Q: The target is the Ribonuclease R winged-helix domain-containing protein from Halobacteria: MRKRANWMNEKDDIILELLQETGLALPVTPIHENLRLQGYDFTRRTVRRRLKRLESHGLVNSLLGEKGYYQISDIGEAYLIGDLDVSKLDSSEDSS

The starting antibody Fv, numbered sequentially along each chain, is: VH: QITLKESGPTLVKPTQTLTLTCTFSGFSLTTKGYLESWIRQPPGKALEWLASINYKDGKFYNPSLKSRLTVTKDTSKNQVVLTMTNMDPVDTATYYCARIKYPYSIYWGQGTLVTVSS VL: DIQMTQSPSSLSTSVGDRVTITCRASQDISNYLAWYQQKPGKAPKLLIYDATSLQSGVASRFSGSGSGTDFTFTISSLQPEDVATYFCQQYITLSFTFGQGTKLEIK

Backbone model:
């Protein structure tokens, strides 16, 4: 069962699910626009903020540096299916 | 060498179900970062995206056609299959399979013309 | 759906001429726009992505400009091999949509 770390909220689940379902590396604006099509109303700025937080904990990878393309990581995929020990998200044990 | 080849019937009667297969070579359908897609082009008209499938079997459909479309894949055969129900003469088009990599690089098959006629 | 409207629908011009094709999106698509070339009986070929970026291996006479809703594709000096139909495509959403195409001919 998926369990959020204490710093996460439901918006993180929604963003990670989109990235997992597409399998693509996407910039912030396309992520935001596709979430709007699904009926979510949180802002582009919120999407960017959550992506940076998810990246800092290793749930997404940033590609192509300056453009900020985001792709779900193996850790992010494990989180979504409930295979992740949430204590690893809180501790930043993944020092990579 | 990446190649994509469409196969299936070239003539279909109205109301029948169309099944098209795309056979890929030169890469694996399990690779993250790619989206395997079907796109059609009616004669003299714009391209129209139909459906896509990703490395973990995530599926996307054109909302206007979603009730008629099914996309599946067989990774052991390196194939992606499109099924489209209740064909009509307006569905006459060249059907392409394609592979999408972001930032939007698309590898296309040669296309197959499907004619829907009584 | 995001509608993509191209202009003109066809164009006939001479080798060496500058060619300009426009594409308008029904909503702001930022720079998430691509231009394709399609020759008769062939699949489309990507020329330009992100509105202005030239795809690897594409001749420098091709260029793109614009953002938001209004985009322009230019061939600086038309060559015989450029006879084709040209399309724009938005990819701000995964429900991709394409312009109807501009058929380019040499007179």
């Amino acid at each position: 069962m998926r369990k959020r770390a204490n710093w996460m909220n439901e918006k993180d689940d929604i963003i990670l699910e989109l990235l997992q379902e597409t399998g693509l590396a996407l910039p912030v604006t396309p992520i935001h626009e596709n979430l709007r099509l699904q009926g979510y109303d949180f802002t582009r700025r919120t999407v960017r903020r959550r992506l940076k937080r998810l990246e800092s904990h290793g749930l997404v990878n940033s590609l192509l540096g300056e453009k900020g393309y985001y792709q779900i990581s193996d850790i992010g995929e494990a989180y979504l299916i409930g295979d992740l020990d949430v204590s690893k998200l809180d501790s930043s044990e993944d020092s990579s | 060498q990446i190649t994509l080849k469409e196969s299936g019937p070239t003539l279909v009667k109205p109301t029948q179900t169309l099944t098209l297969t795309c056979t890929f070579s030169g890469f694996s359908l399990t690779t993250k970062g790619y989206l395997e897609s079907w796109i059609r082009q009616p004669p003299g008209k714009a391209l129209e995206w139909l459906a896509s499938i990703n490395y973990k079997d995530g599926k996307f459909y054109n909302p206007s056609l979603k009730s008629r479309l099914t996309v599946t894949k067989d990774t052991s055969k390196n194939q992606v299959v499109l099924t489209m129900t209740n064909m009509d003469p307006v569905d006459t088009a060249t059907y392409y399979c394609a592979r999408i990599k972001y930032p939007y690089s698309i590898y296309w098959g040669q296309g197959t013309l499907v004619t829907v006629s009584s | 759906d995001i509608q993509m409207t191209q202009s003109p629908s066809s164009l006939s011009t001479s080798v060496g001429d500058r060619v300009t094709i426009t594409c308008r999106a029904s909503q702001d698509i930022s720079n998430y726009l691509a231009w394709y070339q399609q020759k008769p009986g062939k699949a489309p070929k990507l020329l330009i992505y992100d509105a202005t970026s030239l795809q690897s291996g594409v001749a420098s006479r091709f260029s793109g400009s614009g953002s938001g809703t209004d985009f322009t594709f230019t061939i600086s000096s038309l060559q015989p091999e450029d006879v084709a139909t040209y399309f724009c495509q938005q990819y701000i959403t995964l429900s991709f949509t394409f312009g109807q195409g501009t058929k380019l001919e040499i007179k």

A: All structures and outcomes here are computed predictions, not experimental measurements.

Q: What does light-chain I92V do in CDR-L3?

A: Predicted binding is stronger, and this variant becomes the incumbent, the best design so far. Like isoleucine, valine rests against target Glu33 and hydrogen-bonds through its backbone to target Asn34. It gives up target Thr29, while light-chain Leu94 gains target Leu24, so the smaller side chain may let the loop settle better.

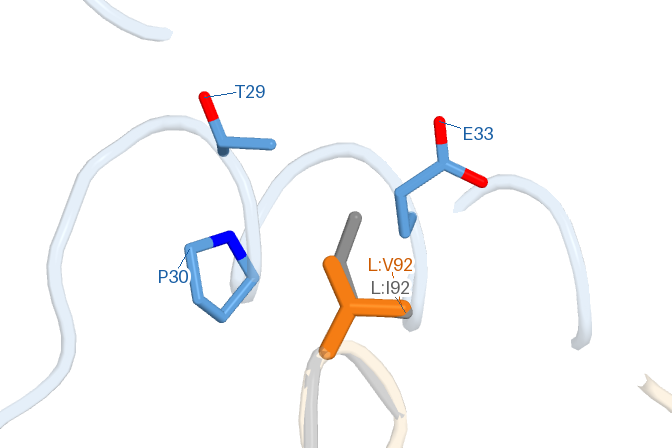
Light-chain I92V is shown by target Thr29, Pro30 and Glu33, with the old side chain gray, the new one orange and target residues blue. Here and below, any dashes link polar atoms that lie close in one sampled model; some don't hold up in repeat predictions, and the text doesn't count them.

Q: And next door, light-chain T93N?

A: The modelled interaction gets much weaker. Threonine touches target Glu33 and Leu37, but asparagine keeps only Leu37, and light-chain Gln27 loses its hydrogen bond to Glu33. A looser hold on this target helix may be the cause.

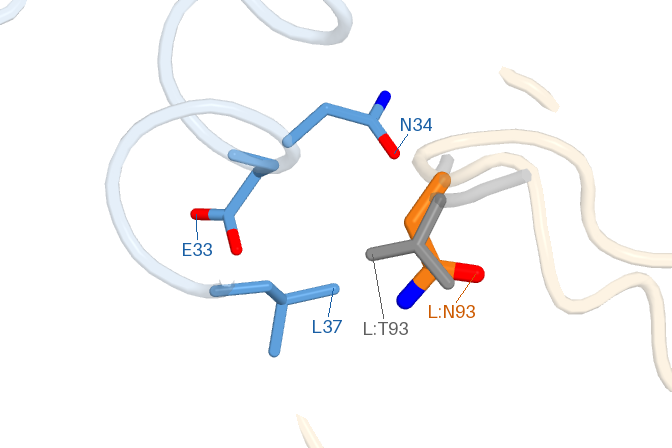
Light-chain T93N is shown with target Glu33, Asn34 and Leu37.

Q: What about heavy-chain Y102R in CDR-H3?

A: The predicted effect is negative. Tyrosine lies across target Leu24, Leu26, Pro27, Pro30 and Tyr69. Arginine leaves this largely hydrophobic patch for a salt bridge with target Glu66, which probably cannot repay the lost packing.

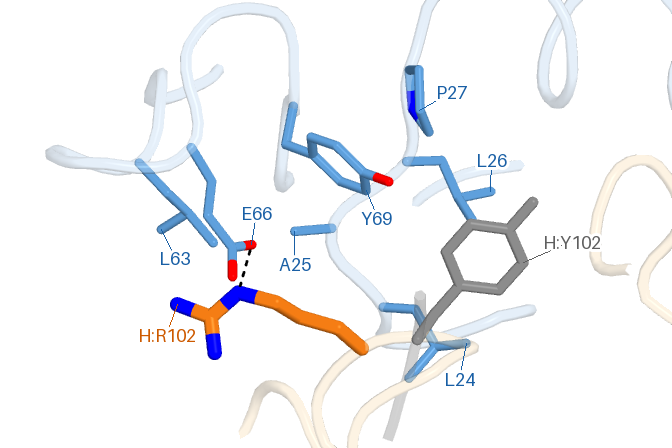
Heavy-chain Y102R appears with target Leu24, Leu26, Glu66 and Tyr69.

Q: How does heavy-chain Y55V fare in CDR-H2?

A: It is predicted to be harmless, but the incumbent stays. Tyrosine touches target Gly23 and hydrogen-bonds to target Glu77, whereas valine makes no lasting contact, so those interactions seem dispensable.

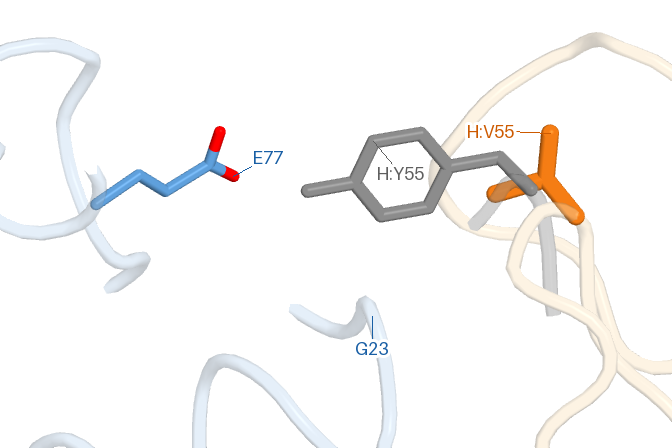
Heavy-chain Y55V is drawn beside target Gly23 and Glu77.

Q: Suppose heavy-chain G33Y in CDR-H1 comes with heavy-chain P103I in CDR-H3?

A: Predicted binding is weaker. Tyr33 retains glycine's backbone hydrogen bond to target Gly23 and adds contacts with target Leu24 and Gln71, while position 103 trades target Tyr69 for Pro30. However, heavy-chain Lys32 loses its hold on target Gln71, Ile72 and Glu77. The new ring may crowd it, though neither mutation can be blamed alone.

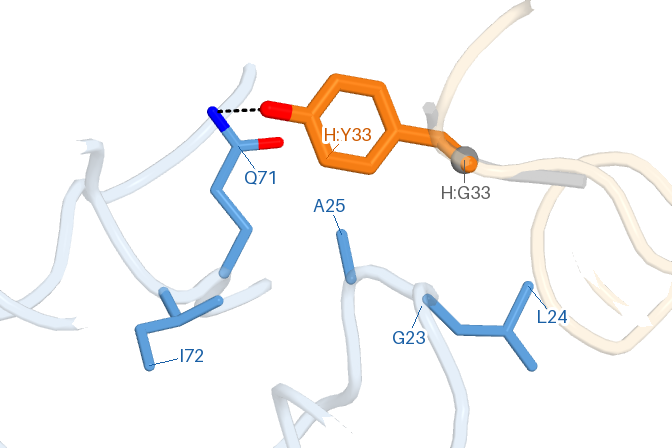
Heavy-chain G33Y is shown with target Gly23, Leu24, Gln71 and Ile72.

Q: What happens with heavy-chain Y102K?

A: It is predicted to be very harmful. Lysine forms a salt bridge with target Glu66 and still touches target Tyr69, but abandons the leucines and prolines that tyrosine covers. As with arginine, a flexible, charged side chain seems a poor substitute for a broad ring here.

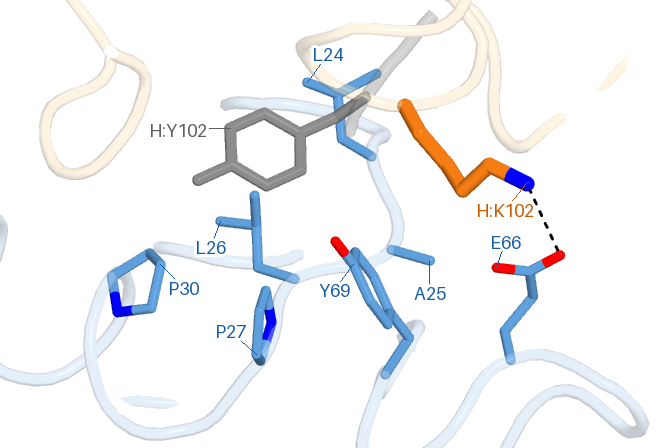
Heavy-chain Y102K appears with target Leu24, Leu26, Pro27, Glu66 and Tyr69.

Q: And heavy-chain K56L in CDR-H2?

A: Predicted binding is far weaker. Lysine makes a salt bridge with target Glu77, while leucine only grazes that residue and target Gln20. Replacing a charge pair with a hydrophobic group at a polar site is the likely cost.

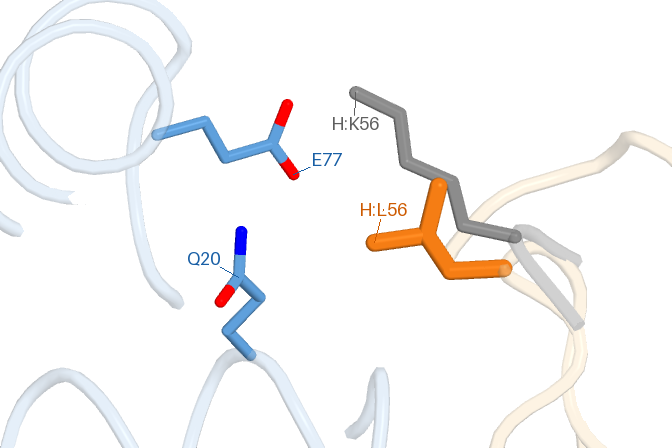
Heavy-chain K56L is drawn near target Gln20 and Glu77.

Q: Does light-chain Q27N in CDR-L1 matter?

A: The modelled interaction gets weaker. Glutamine hydrogen-bonds to target Glu33, and asparagine, a carbon shorter, apparently cannot reach it. Heavy-chain Asn54 also loses its bond to the backbone of target Gln20.

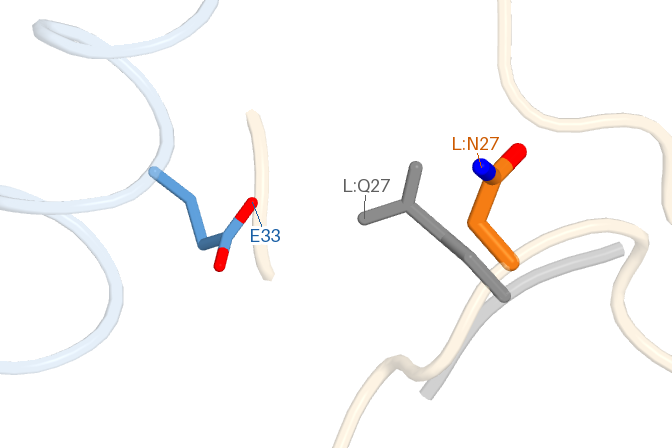
Light-chain Q27N is shown with target Glu33.

Q: What of heavy-chain E36L in CDR-H1 together with light-chain N31I in CDR-L1?

A: The predicted effect is positive, and both mutations join the incumbent. Neither position has steady contact with the target, before or after. Elsewhere, heavy-chain Asn54 gains a bond to the backbone of target Thr22 and heavy-chain Pro103 reaches target Leu64, while heavy-chain Tyr102 loses target Pro27. The benefit may come through loop shape, but the contacts do not establish why, or which mutation matters.

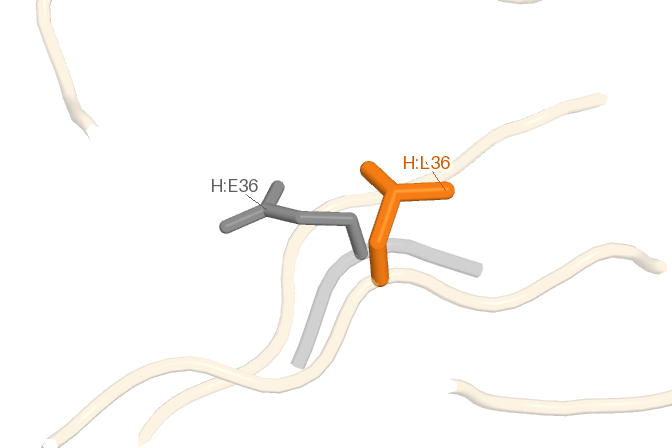
Heavy-chain E36L is shown, with no target residue near enough to draw.

Q: How about heavy-chain K56N?

A: Predicted binding is about the same, so lysine stays. In this incumbent it only skims target Gln20 and Glu77, leaving no salt bridge to lose, and asparagine rests against Gln20. That changed setting, or asparagine's polarity, may explain the contrast with leucine.

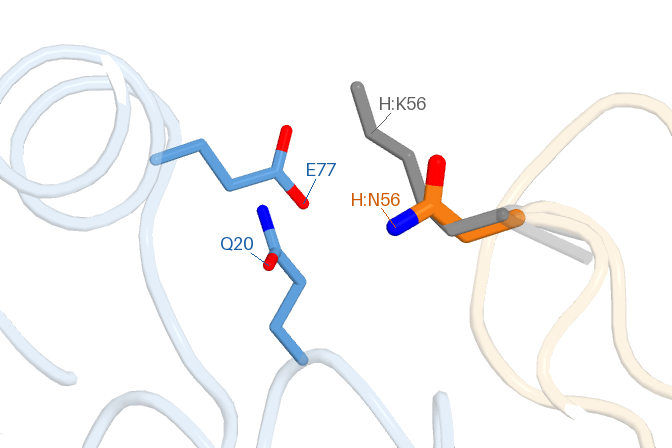
Heavy-chain K56N appears beside target Gln20 and Glu77.

Q: What comes of heavy-chain F60R in CDR-H2 plus light-chain S95P in CDR-L3?

A: The predicted effect is strongly negative. Phenylalanine lies against target Glu21 and Thr22, whereas arginine hardly reaches Thr22. Proline drops serine's faint contact with target Leu37, and neighbouring light-chain Leu94 comes off Thr22. Lost aromatic packing, a stiffened loop or both could be responsible.

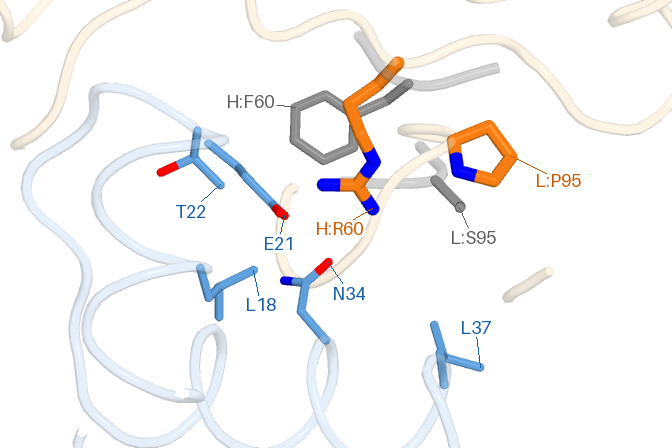
Heavy-chain F60R and light-chain S95P are shown with target Glu21, Thr22 and Leu37.

Q: And light-chain L94Y?

A: The predicted effect is neutral, and leucine is retained. Tyrosine keeps the backbone bond to target Asn34, exchanges packing with target Thr22 and Leu24 for Asn34 and Leu37, and hydrogen-bonds to target Gln38. Light-chain Val92 loses its own bond to Asn34, so gains and losses may cancel.

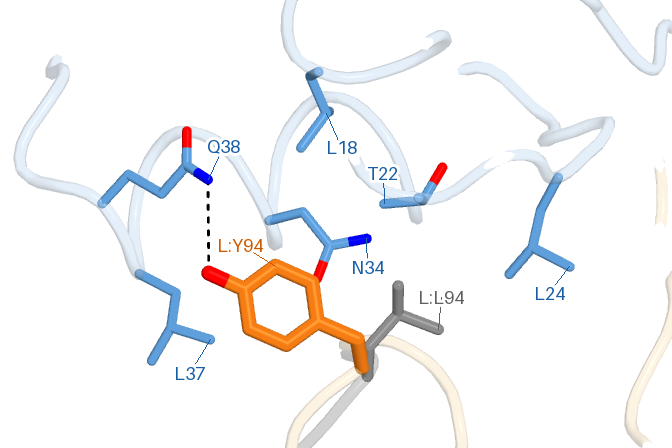
Light-chain L94Y is drawn among target Thr22, Leu24, Asn34, Leu37 and Gln38.

Q: What does heavy-chain N54S do in CDR-H2?

A: The modelled interaction gets stronger, making this variant the incumbent. Asparagine bonds to the target backbone at Gln20, Glu21 and Thr22. Serine keeps only the Glu21 bond and the packing against Thr22, but heavy-chain Lys32 now touches target Gly23, and heavy-chain Tyr55 touches Gln20. A smaller residue may allow a closer fit that outweighs the lost bonds.

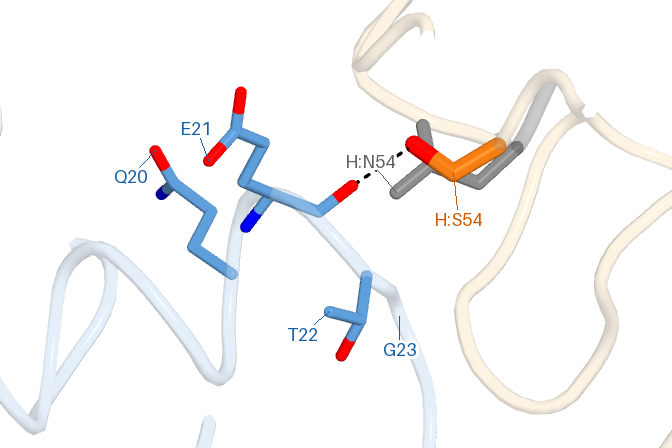
Heavy-chain N54S appears with target Gln20, Glu21, Thr22 and Gly23.

Q: What if heavy-chain Y34N in CDR-H1 accompanies light-chain Q27N?

A: Predicted binding hardly moves, and neither is kept. Either residue at position 34 merely brushes target Thr22, Gly23 and Leu24. Asn27 again misses target Glu33, but Gln27 scarcely touches it in this incumbent, which may be why the pair costs nothing evident.

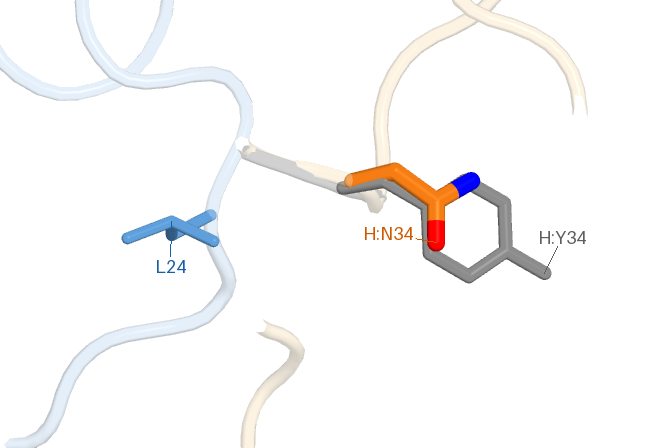
Heavy-chain Y34N is shown near target Leu24.

Q: How does heavy-chain S54T compare?

A: The modelled interaction is essentially unchanged, so serine remains. Both residues bond to the backbone of target Glu21 and touch target Thr22, suggesting that either small hydroxyl side chain fits.

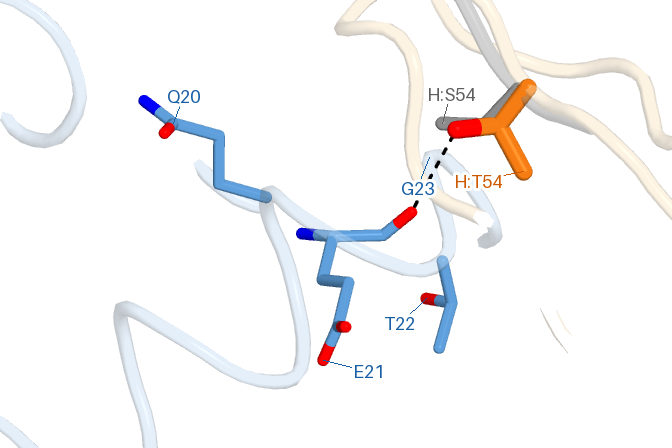
Heavy-chain S54T is drawn with target Gln20, Glu21, Thr22 and Gly23.

Q: And light-chain T93H?

A: It is predicted to be harmless, though it is not adopted. Histidine preserves threonine's packing with target Glu33 and Leu37 and adds a hydrogen bond to Glu33. Set beside the asparagine variant, this suggests that staying in touch with Glu33 is what counts.

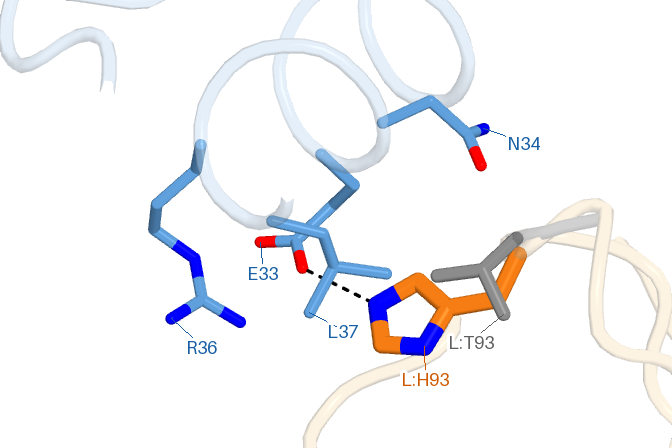
Light-chain T93H appears with target Glu33, Asn34, Arg36 and Leu37.

Q: What about heavy-chain G33N?

A: Predicted binding holds level, and glycine stays. The backbone bond to target Gly23 survives, and a new hydrogen bond to target Gln71 brings no clear benefit, perhaps because it only replaces bonds to water.

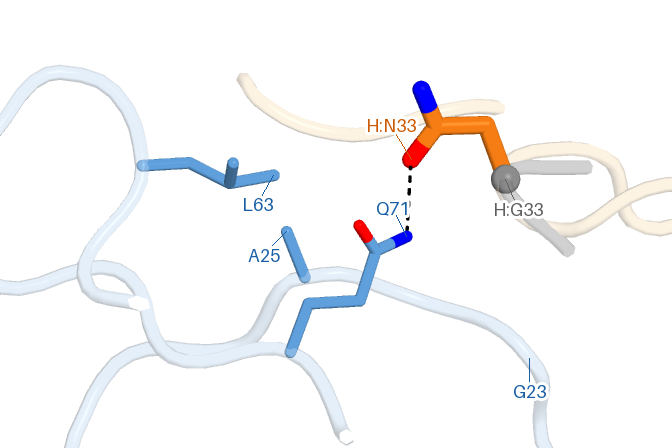
Heavy-chain G33N is shown by target Gly23 and Gln71.

Q: And heavy-chain G33A with heavy-chain G58L in CDR-H2?

A: The pair is predicted to be harmful. Leu58 lies against target Glu21 and Thr22, where glycine only grazes Glu21. But Ala33 lacks the backbone bond to target Gly23, and heavy-chain Lys32 loses target Gly23, Gln71 and Ile72. As in the G33Y pair, a disturbed Lys32 is a plausible cause, though the mutations are not separated.

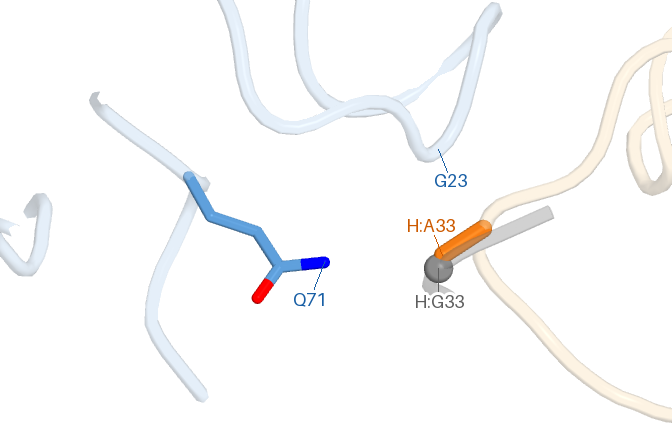
Heavy-chain G33A is drawn with target Gly23 and Gln71.

Q: Which design is best overall?

A: It carries heavy-chain E36L and N54S with light-chain N31I and I92V. Its predicted binding is far stronger than the starting design's, and its interface is modelled with confidence. The sequence is: VH: QITLKESGPTLVKPTQTLTLTCTFSGFSLTTKGYLLSWIRQPPGKALEWLASISYKDGKFYNPSLKSRLTVTKDTSKNQVVLTMTNMDPVDTATYYCARIKYPYSIYWGQGTLVTVSS VL: DIQMTQSPSSLSTSVGDRVTITCRASQDISIYLAWYQQKPGKAPKLLIYDATSLQSGVASRFSGSGSGTDFTFTISSLQPEDVATYFCQQYVTLSFTFGQGTKLEIK

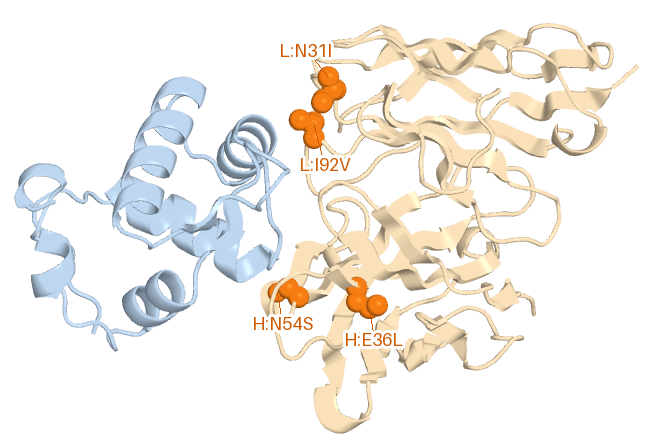
The whole final complex shows the target in pale blue and the binder in pale orange, with side chains that differ from the start as orange spheres.

Q: What does this target want from a binder?

A: On the heavy chain, the predictions favor an aromatic Tyr102 over target Leu24, Leu26 and Tyr69, and a small hydroxyl residue at 54 against target Glu21 and Thr22, probably supported by the binder's Phe60 ring. They also favor leaving Lys32 paired with target Asp74 and Glu77, with glycine or asparagine at 33 holding the backbone bond to target Gly23.

On the light chain, they favor a compact valine at 92, threonine or histidine at 93 against target Glu33 and Leu37, and leucine or tyrosine at 94 with its backbone bonded to target Asn34. Away from direct contact, heavy-chain Leu36 and light-chain Ile31 are favored as a pair.

The predictions argue against a positive charge at heavy-chain 102 and asparagine at light-chain 93. They also disfavor leucine at heavy-chain 56 and asparagine at light-chain 27 where these remove an existing polar contact. Extra hydrogen bonds alone bring little predicted gain; keeping the packing close appears to matter more.